# Nanobody replacements against the FdxN element excision controlling factor protein

Target, from Cyanobacteriota: MDKLNLYRELIQKLLTARAKLRSKSDPVESQTIFDTTKDHYQLVHVGWKDSSTRIYGCVLHIDIKDGKIWVQHDGTEDAIADQLVSEGVPKQDIVIAYHAPHVRQYTEFAVG

Starting nanobody (the binder), numbered sequentially along the chain: EVQLVESGGGLVQAGGSLRLSCVASGITLENGWHAWYRQPPGNERDWVATIISDETNYADSVKGRFTVSRDNAKNTLYLQMNSLEPEDTATYYCWDFKEEIWGQGTLVTVSS

Predicted structure:
Amino acid sequence: MDKLNLYRELIQKLLTARAKLRSKSDPVESQTIFDTTKDHYQLVHVGWKDSSTRIYGCVLHIDIKDGKIWVQHDGTEDAIADQLVSEGVPKQDIVIAYHAPHVRQYTEFAVG
Amino acid sequence: EVQLVESGGGLVQAGGSLRLSCVASGITLENGWHAWYRQPPGNERDWVATIISDETNYADSVKGRFTVSRDNAKNTLYLQMNSLEPEDTATYYCWDFKEEIWGQGTLVTVSS
């Protein structure tokens, strides 16, 4: 199993775990949407918070692209990039893609 | 039954070297995701080094001093530790990503 397949497994594991977070009695559903062929991975909140409040939005969007993990969107309080590093992913294999390309060079993360 | 067993720990003088071993049974280490962590006395477990397939990565505190390697024929993961410092004193654990299992740990004590 090559490195990218292991990254696919990690991303799916992390998003699945996050989908279960605070979902016990919450009427809003946390859904994982995985395309392992094109390497698009999302966590979405969807539902009705109450009788009149619609909730629909992407919480996390991660791609595998150019041999690296691209964090396209992170709407969480606990940065997913830090979690990836704590699992042993090299910072040079992670792109903080919601930062403009010209600012990526000022971090230890990959530029692309 | 999946099992990881660390060995090779002990007491060593600062500047010395040790090689830790992690023998796996019930899983194959080749092309896998494995890591070494350490837990200093009274502290949390810290990441040390990772091997993902054939690519290695190291925490900044050990770069240039520690080397992770794998012997696929013996199904054994190694951590070669050189230029040891008192701050390297910890229980060292082998970890497997797929099964999410830890070994029992091996104690390394570095005296000044």
């Amino acid at each position: 199993m090559d490195k990218l397949n292991l990254y696919r497994e990690l991303i799916q594991k992390l998003l699945t775990a996050r989908a279960k977070l605070r979902s016990k009695s919450d009427p809003v559903e946390s859904q994982t949407i995985f395309d392992t062929t094109k390497d698009h991975y999302q966590l979405v909140h969807v539902g009705w918070k109450d009788s009149s409040t619609r909730i629909y939005g992407c919480v996390l969007h991660i791609d595998i692209k150019d041999g690296k993990i691209w964090v396209q969107h992170d709407g969480t309080e606990d940065a997913i990039a830090d979690q990836l590093v704590s699992e042993g992913v090299p910072k040079q294999d992670i792109v903080i893609a919601y930062h403009a390309p010209h600012v990526r060079q000022y971090t230890e993360f990959a530029v692309g | 039954e999946v099992q990881l067993v660390e060995s090779g720990g002990g007491l060593v003088q600062a500047g010395g070297s040790l090689r830790l071993s992690c023998v796996a049974s019930g899983i194959t280490l080749e092309n896998g995701w494995h890591a070494w962590y350490r837990q200093p006395p009274g502290n949390e477990r810290d990441w040390v080094a990772t091997i993902i397939s054939d690519e290695t990565n190291y925490a900044d505190s050990v770069k240039g001093r520690f080397t992770v390697s794998r012997d696929n024929a013996k199904n054994t993961l190694y951590l070669q530790m050189n230029s040891l410092e008192p701050e390297d004193t910890a229980t060292y654990y082998c970890w497997d990503f797929k099964e999410e299992i830890w070994g029992q740990g091996t104690l390394v004590t570095v005296s000044s």

All structures and outcomes here are a model's predictions, and none was measured.

## Step 1: p.Asn57Thr

The CDR2 replacement p.Asn57Thr was predicted to be deleterious. Neither the starting nanobody nor this variant could be placed reliably on the target, so no contact explained the difference.

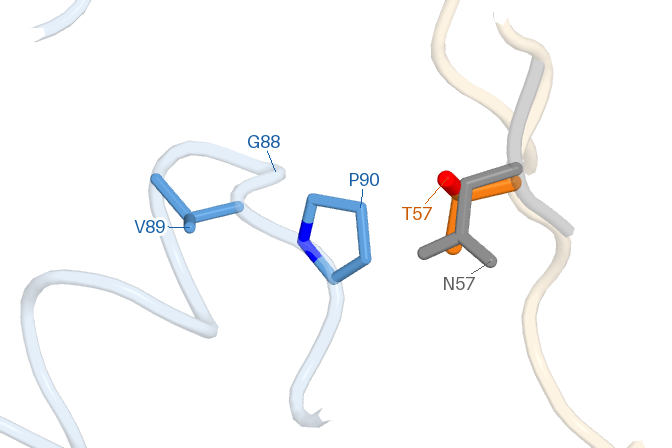
p.Asn57Thr with target Gly88, Val89 and Pro90; the old side chain is gray, the new one orange and the target's residues blue. Only one of the repeated predictions is pictured each time, with dashes for its possible hydrogen bonds; some don't hold up in repeat predictions, and the text doesn't count them.

## Step 2: p.Trp33Leu, p.Ile52Val, p.Glu55Trp

Together, p.Trp33Leu in CDR1 and p.Ile52Val and p.Glu55Trp in CDR2 came out behind in the prediction. The binding position remained uncertain, and the starting design stayed as the parent sequence.

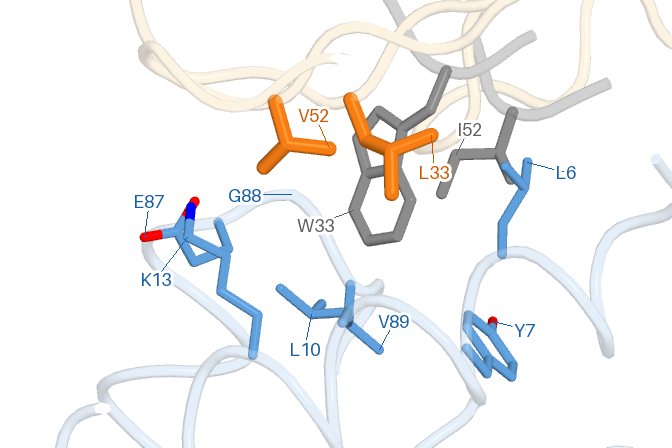
p.Trp33Leu and p.Ile52Val with target Leu6, Tyr7, Leu10 and Val89.

## Step 3: p.Asn31Asp, p.Phe97Leu, p.Lys98Leu

With p.Asn31Asp in CDR1 and p.Phe97Leu and p.Lys98Leu in CDR3, predicted affinity increased. A credible complex appeared, in which binder Asp31 made a main-chain hydrogen bond with the backbone of target Met1. Leu97 rested against target Leu10, and Leu98 against target Met1, Leu6 and Glu9.

The leucines plausibly suited the hydrophobic face of the target's N-terminal helix, although no replacement could be credited individually. All three entered the parent sequence.

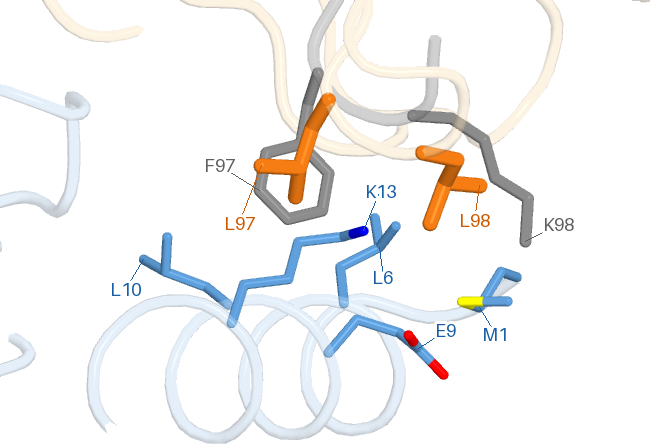
p.Phe97Leu and p.Lys98Leu with target Met1, Leu6, Glu9 and Leu10.

## Step 4: p.Asp31Phe, p.Ile52Phe, p.Asn57Leu

The combination of p.Asp31Phe, p.Ile52Phe and p.Asn57Leu was predicted to be strongly deleterious, leaving no dependable complex. Besides Asp31's bond to target Met1, the parent sequence had Ile52 against target Lys3 and Leu6, while Asn57 met target Pro90 and hydrogen-bonded to the Gly88 backbone. Leucine's side chain could not make that bond, and the phenylalanines may have been too bulky.

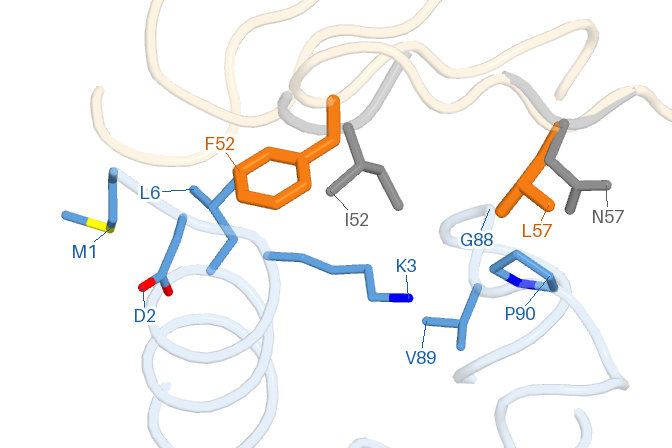
p.Ile52Phe and p.Asn57Leu, overlaid on the parent sequence's pose, with target Lys3, Leu6, Gly88 and Pro90.

## Step 5: p.Ile52Leu

Predicted affinity decreased sharply with p.Ile52Leu. Binder Ile52 had lain against target Lys3 and Leu6, whereas the leucine variant had no reliable placement. The residues are isomers, so side-chain shape probably mattered beyond hydrophobicity alone.

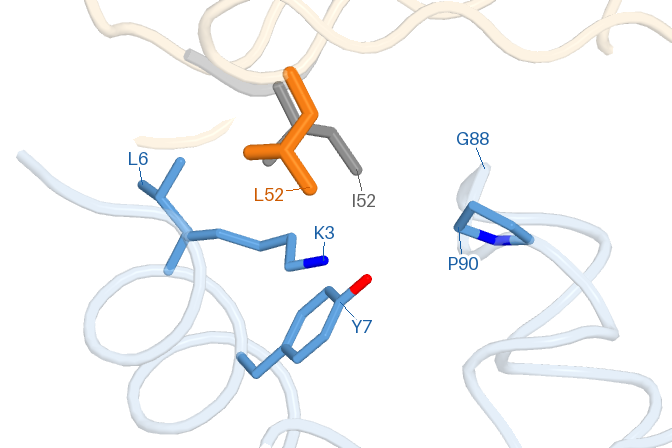
p.Ile52Leu with target Lys3, Leu6 and Tyr7.

## Step 6: p.Thr50Val, p.Ser53Ile, p.Glu100Tyr

The variant carrying p.Thr50Val and p.Ser53Ile in CDR2 and p.Glu100Tyr in CDR3 came out far behind in the prediction, with its docking unresolved. Binder Thr50 had only grazed target Glu87 and Gly88, as Ser53 had target Met1 and Leu6. Glu100 had formed a salt bridge with target Lys13, which tyrosine could not reproduce, but the cause could not be isolated.

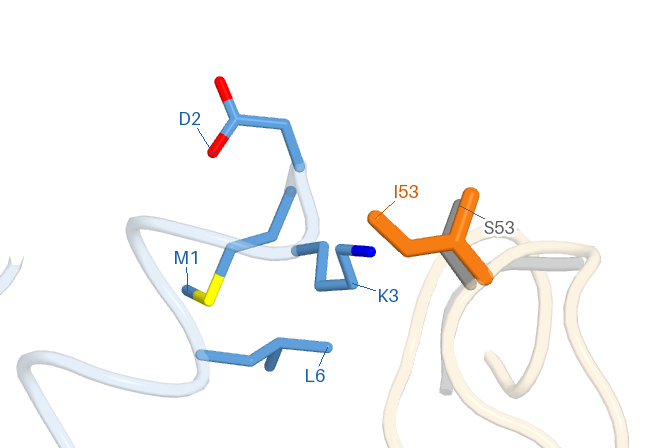
p.Ser53Ile with target Met1, Asp2, Lys3 and Leu6.

## Step 7: p.Gly32Ser, p.Trp33Thr, p.Leu97Trp

A large decrease in predicted affinity followed p.Gly32Ser, p.Trp33Thr and p.Leu97Trp, and no convincing complex remained. Binder Trp33 had covered target Leu6, Tyr7, Leu10 and Val89 and hydrogen-bonded to the Glu87 backbone. Threonine was probably too small for that patch, while the additions at Gly32, near target Leu6, and Leu97, against target Leu10, may have caused crowding.

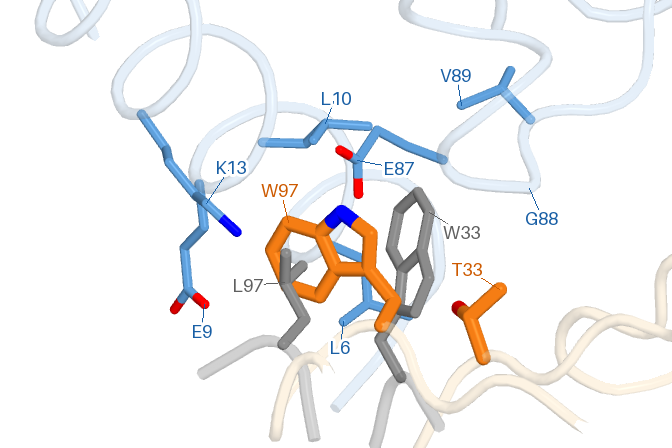
p.Leu97Trp and p.Trp33Thr with target Leu6, Leu10, Glu87 and Val89.

## Step 8: p.Trp33Lys, p.Thr50Val, p.Leu98Phe

The replacements p.Trp33Lys, p.Thr50Val and p.Leu98Phe were together predicted to be highly deleterious. The model could not position this variant with any certainty. Lysine put a charge where binder Trp33 had met hydrophobic residues, a likely liability, though changes beside target Gly88 (position 50) and Leu6 (position 98) could also have contributed.

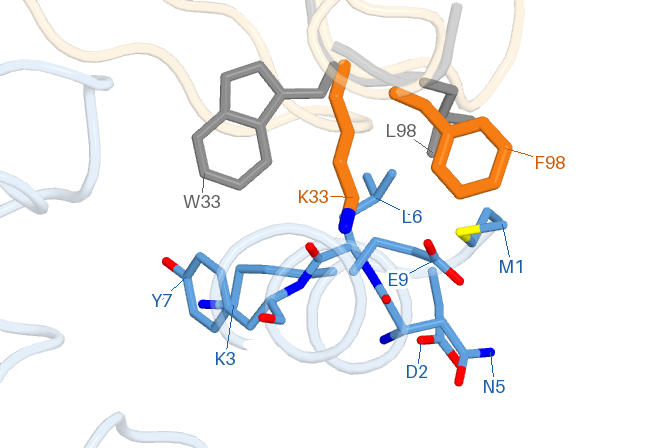
p.Trp33Lys and p.Leu98Phe, overlaid on the parent sequence's pose, with target Met1, Leu6, Tyr7 and Glu9.

## Step 9: p.Glu100Trp

Alone, p.Glu100Trp came out far behind in the prediction. It removed the binder's salt bridge to target Lys13, and in this background no trustworthy arrangement emerged to compensate.

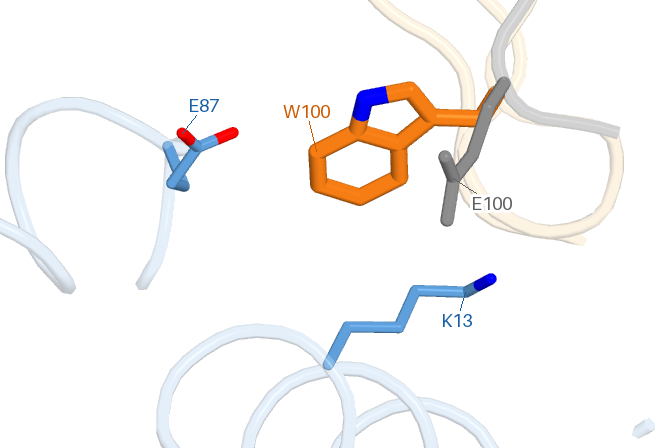
p.Glu100Trp with target Lys13 and Glu87.

## Step 10: p.Asn57Thr

Applied to the current parent sequence, p.Asn57Thr greatly decreased predicted affinity and left the complex ill-defined. The shorter, branched threonine may have been unable to reach the target's Gly88 backbone and Pro90 as binder Asn57 had.

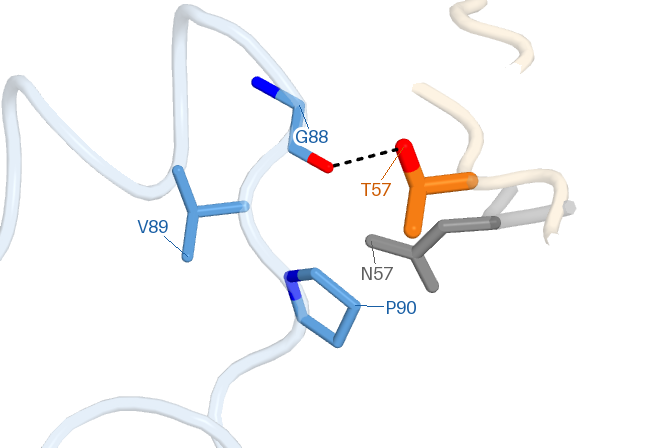
p.Asn57Thr with target Gly88, Val89 and Pro90.

## Step 11: p.Gly32Leu

The CDR1 replacement p.Gly32Leu was predicted to be severely deleterious. Binder Gly32 had only brushed target Leu6, and the variant lacked a credible binding position. The site may have had little room, or the loop may have needed glycine's backbone flexibility.

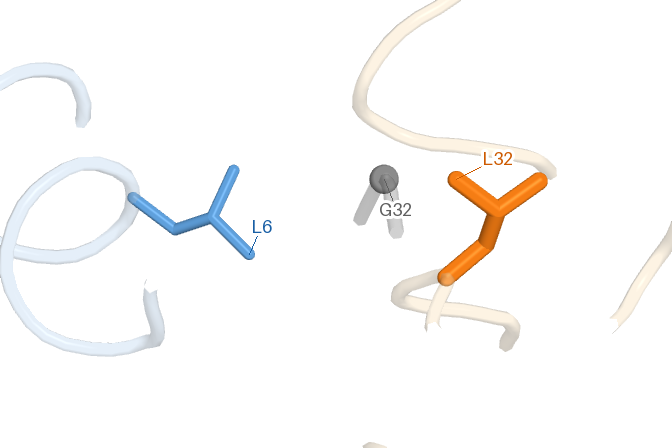
p.Gly32Leu with target Leu6.

## Step 12: p.Ser53Val, p.Glu55Gln, p.Glu100Trp

The set p.Ser53Val, p.Glu55Gln and p.Glu100Trp came out ahead in the prediction. Binder Val53 settled against target Asp2, replacing serine's marginal contacts. Gln55 exchanged glutamate's salt bridge with target Lys3 for a hydrogen bond, and removed a negative charge near target Asp93. Trp100 gave up the Lys13 salt bridge but lay against target Leu10 and Lys13.

Elsewhere, binder framework Tyr37 gained a hydrogen bond to target Glu87, and Leu97 reached target Leu6. Asp31 lost its bond to Met1, and Ile52 its contact with Leu6.

Since p.Glu100Trp alone had fared badly, its effect apparently depended on one or both CDR2 replacements, perhaps through relief of charge repulsion. All three were carried forward.

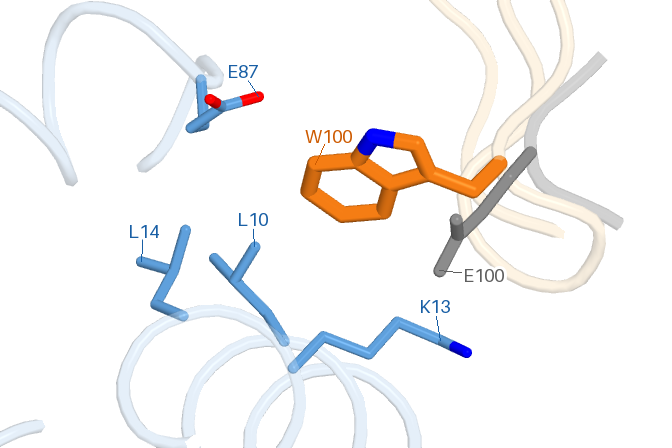
p.Glu100Trp with target Leu10, Lys13, Leu14 and Glu87.

## Step 13: p.Thr50Ser

Predicted affinity increased with p.Thr50Ser. Serine touched target Gly88 more lightly than threonine had, while binder Trp33 gained contact with that glycine. Removing the methyl group may have let the target's loop sit closer to the aromatic ring. Ser50 joined the parent sequence.

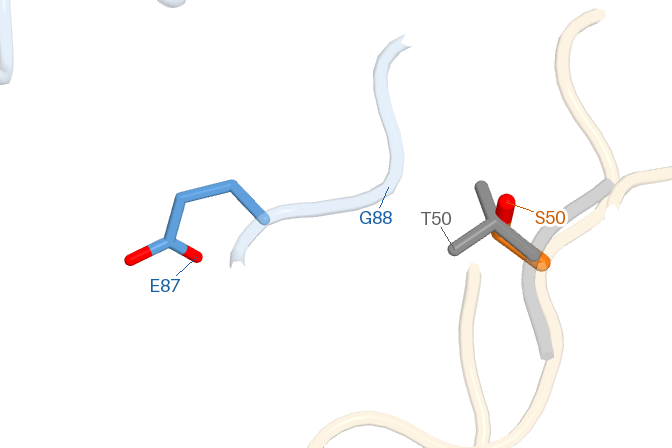
p.Thr50Ser with target Glu87 and Gly88.

## Step 14: p.Trp33Met

The replacement p.Trp33Met was predicted to be markedly deleterious. Methionine still met target Leu6, Tyr7 and Leu10 but no longer reached Gly88 or Val89. Binder Tyr37, Trp47 and Asn57 also lost interactions with target Glu87, Ser86 and Gly88, respectively.

New contacts from binder Ile52, Val53 and Leu97 did not compensate. A broad ring seemed necessary to span the target's helix and loop.

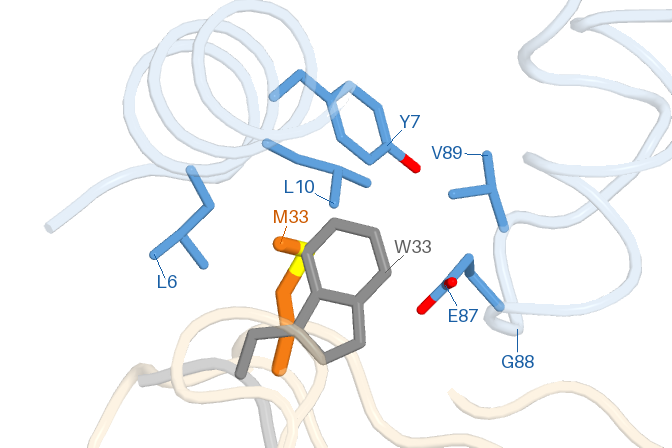
p.Trp33Met with target Leu6, Tyr7, Leu10, Gly88 and Val89.

## Step 15: p.Ile52Phe, p.Gln55Glu, p.Leu97Trp

With p.Ile52Phe, p.Gln55Glu and p.Leu97Trp, predicted affinity decreased steeply and the placement became unreliable. Binder Ile52 and Gln55 had engaged target Lys3, and Leu97 had met target Leu6 and Leu10. Crowding by the rings and renewed repulsion from target Asp93 were both possible causes.

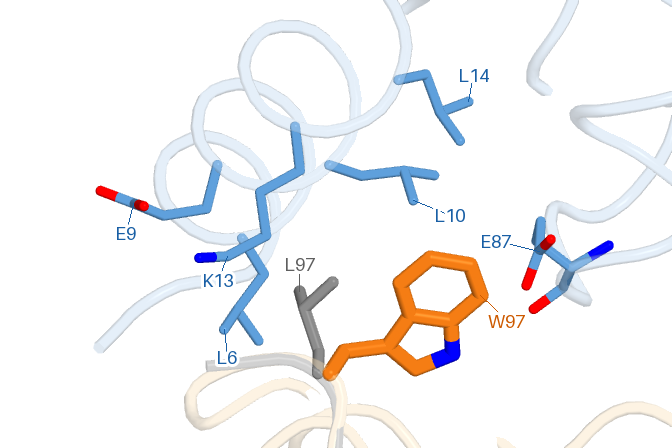
p.Leu97Trp, overlaid on the parent sequence's pose, with target Leu6, Leu10 and Lys13.

## Step 16: p.Leu98Met

The CDR3 replacement p.Leu98Met was predicted to be about neutral. Methionine lost the contact with target Leu6 but kept those with Met1 and Glu9 and the backbone hydrogen bond to Lys13, suggesting tolerance for a similar aliphatic chain. The parent sequence retained Leu98.

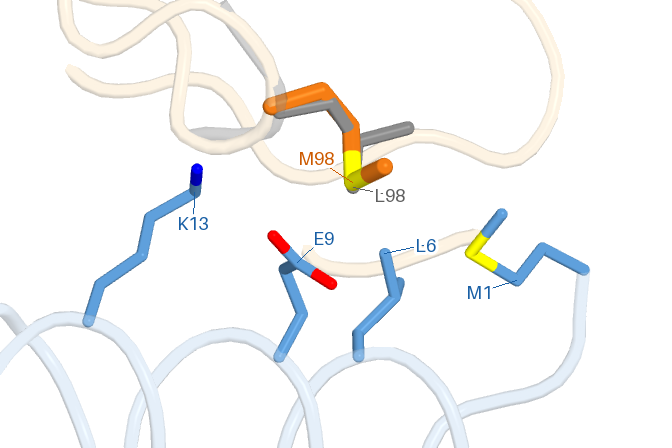
p.Leu98Met with target Met1, Leu6, Glu9 and Lys13.

## Step 17: p.Trp33Phe

The replacement p.Trp33Phe was predicted to be beneficial and was kept. Like tryptophan, phenylalanine spanned target Leu6, Tyr7, Leu10, Gly88 and Val89. Binder Ser50 drew closer to target Gly88, Ile52 reached Tyr7 and Leu97 reached Lys13, although Asn57 lost its hydrogen bond to Gly88. The smaller ring probably allowed a snugger fit around it.

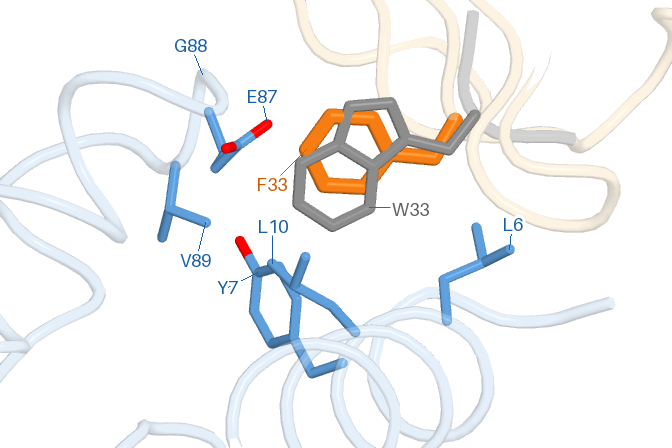
p.Trp33Phe with target Leu6, Tyr7, Leu10, Gly88 and Val89.

## The resulting nanobody

The best design came from step 17: EVQLVESGGGLVQAGGSLRLSCVASGITLEDGFHAWYRQPPGNERDWVASIIVDQTNYADSVKGRFTVSRDNAKNTLYLQMNSLEPEDTATYYCWDLLEWIWGQGTLVTVSS

It carried p.Asn31Asp, p.Trp33Phe, p.Thr50Ser, p.Ser53Val, p.Glu55Gln, p.Phe97Leu, p.Lys98Leu and p.Glu100Trp. It came out far ahead of the start in the prediction, with a confidently modelled interface.

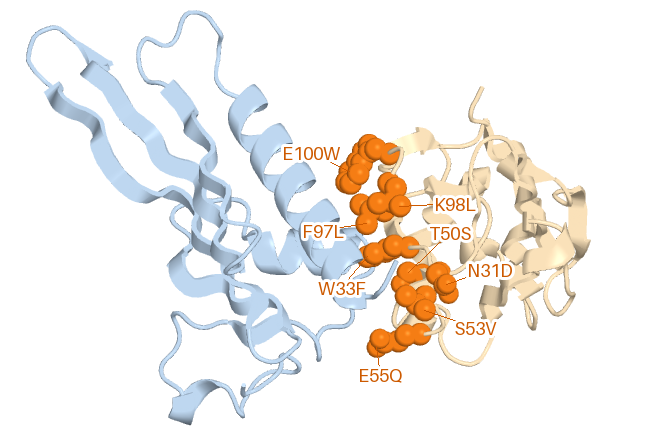
The whole final complex, with the target pale blue, the binder pale orange and side chains differing from the start as orange spheres.

## What the predictions favored

The predictions favored an aromatic residue at binder position 33, with phenylalanine ahead of tryptophan, bridging target Leu6, Tyr7 and Leu10 to Gly88 and Val89. Along that helix, they favored aliphatic side chains at binder positions 97 and 98. Trp100 against target Leu10, Lys13 and Glu87 was favored only in company with Val53 and Gln55.

Near target Asp2 and Lys3, the preferred arrangement was branched Ile52 and Val53 with a neutral hydrogen-bonding Gln55. Around the target's Gly88, it was a small Ser50 bonding to the backbone and Asn57 against Pro90. Framework Tyr37 and Trp47 engaged target Ser86 to Gly88, while binder Asp60 near target Glu108 remained an untested like-charge pairing.

The single replacements to avoid were methionine at binder position 33, leucine at 32 or 52, threonine at 57 and tryptophan at 100 without its partners. Larger rings at 52, 97 and 98, and valine at 50, appeared only in unfavorable combinations, so the evidence against each was weaker.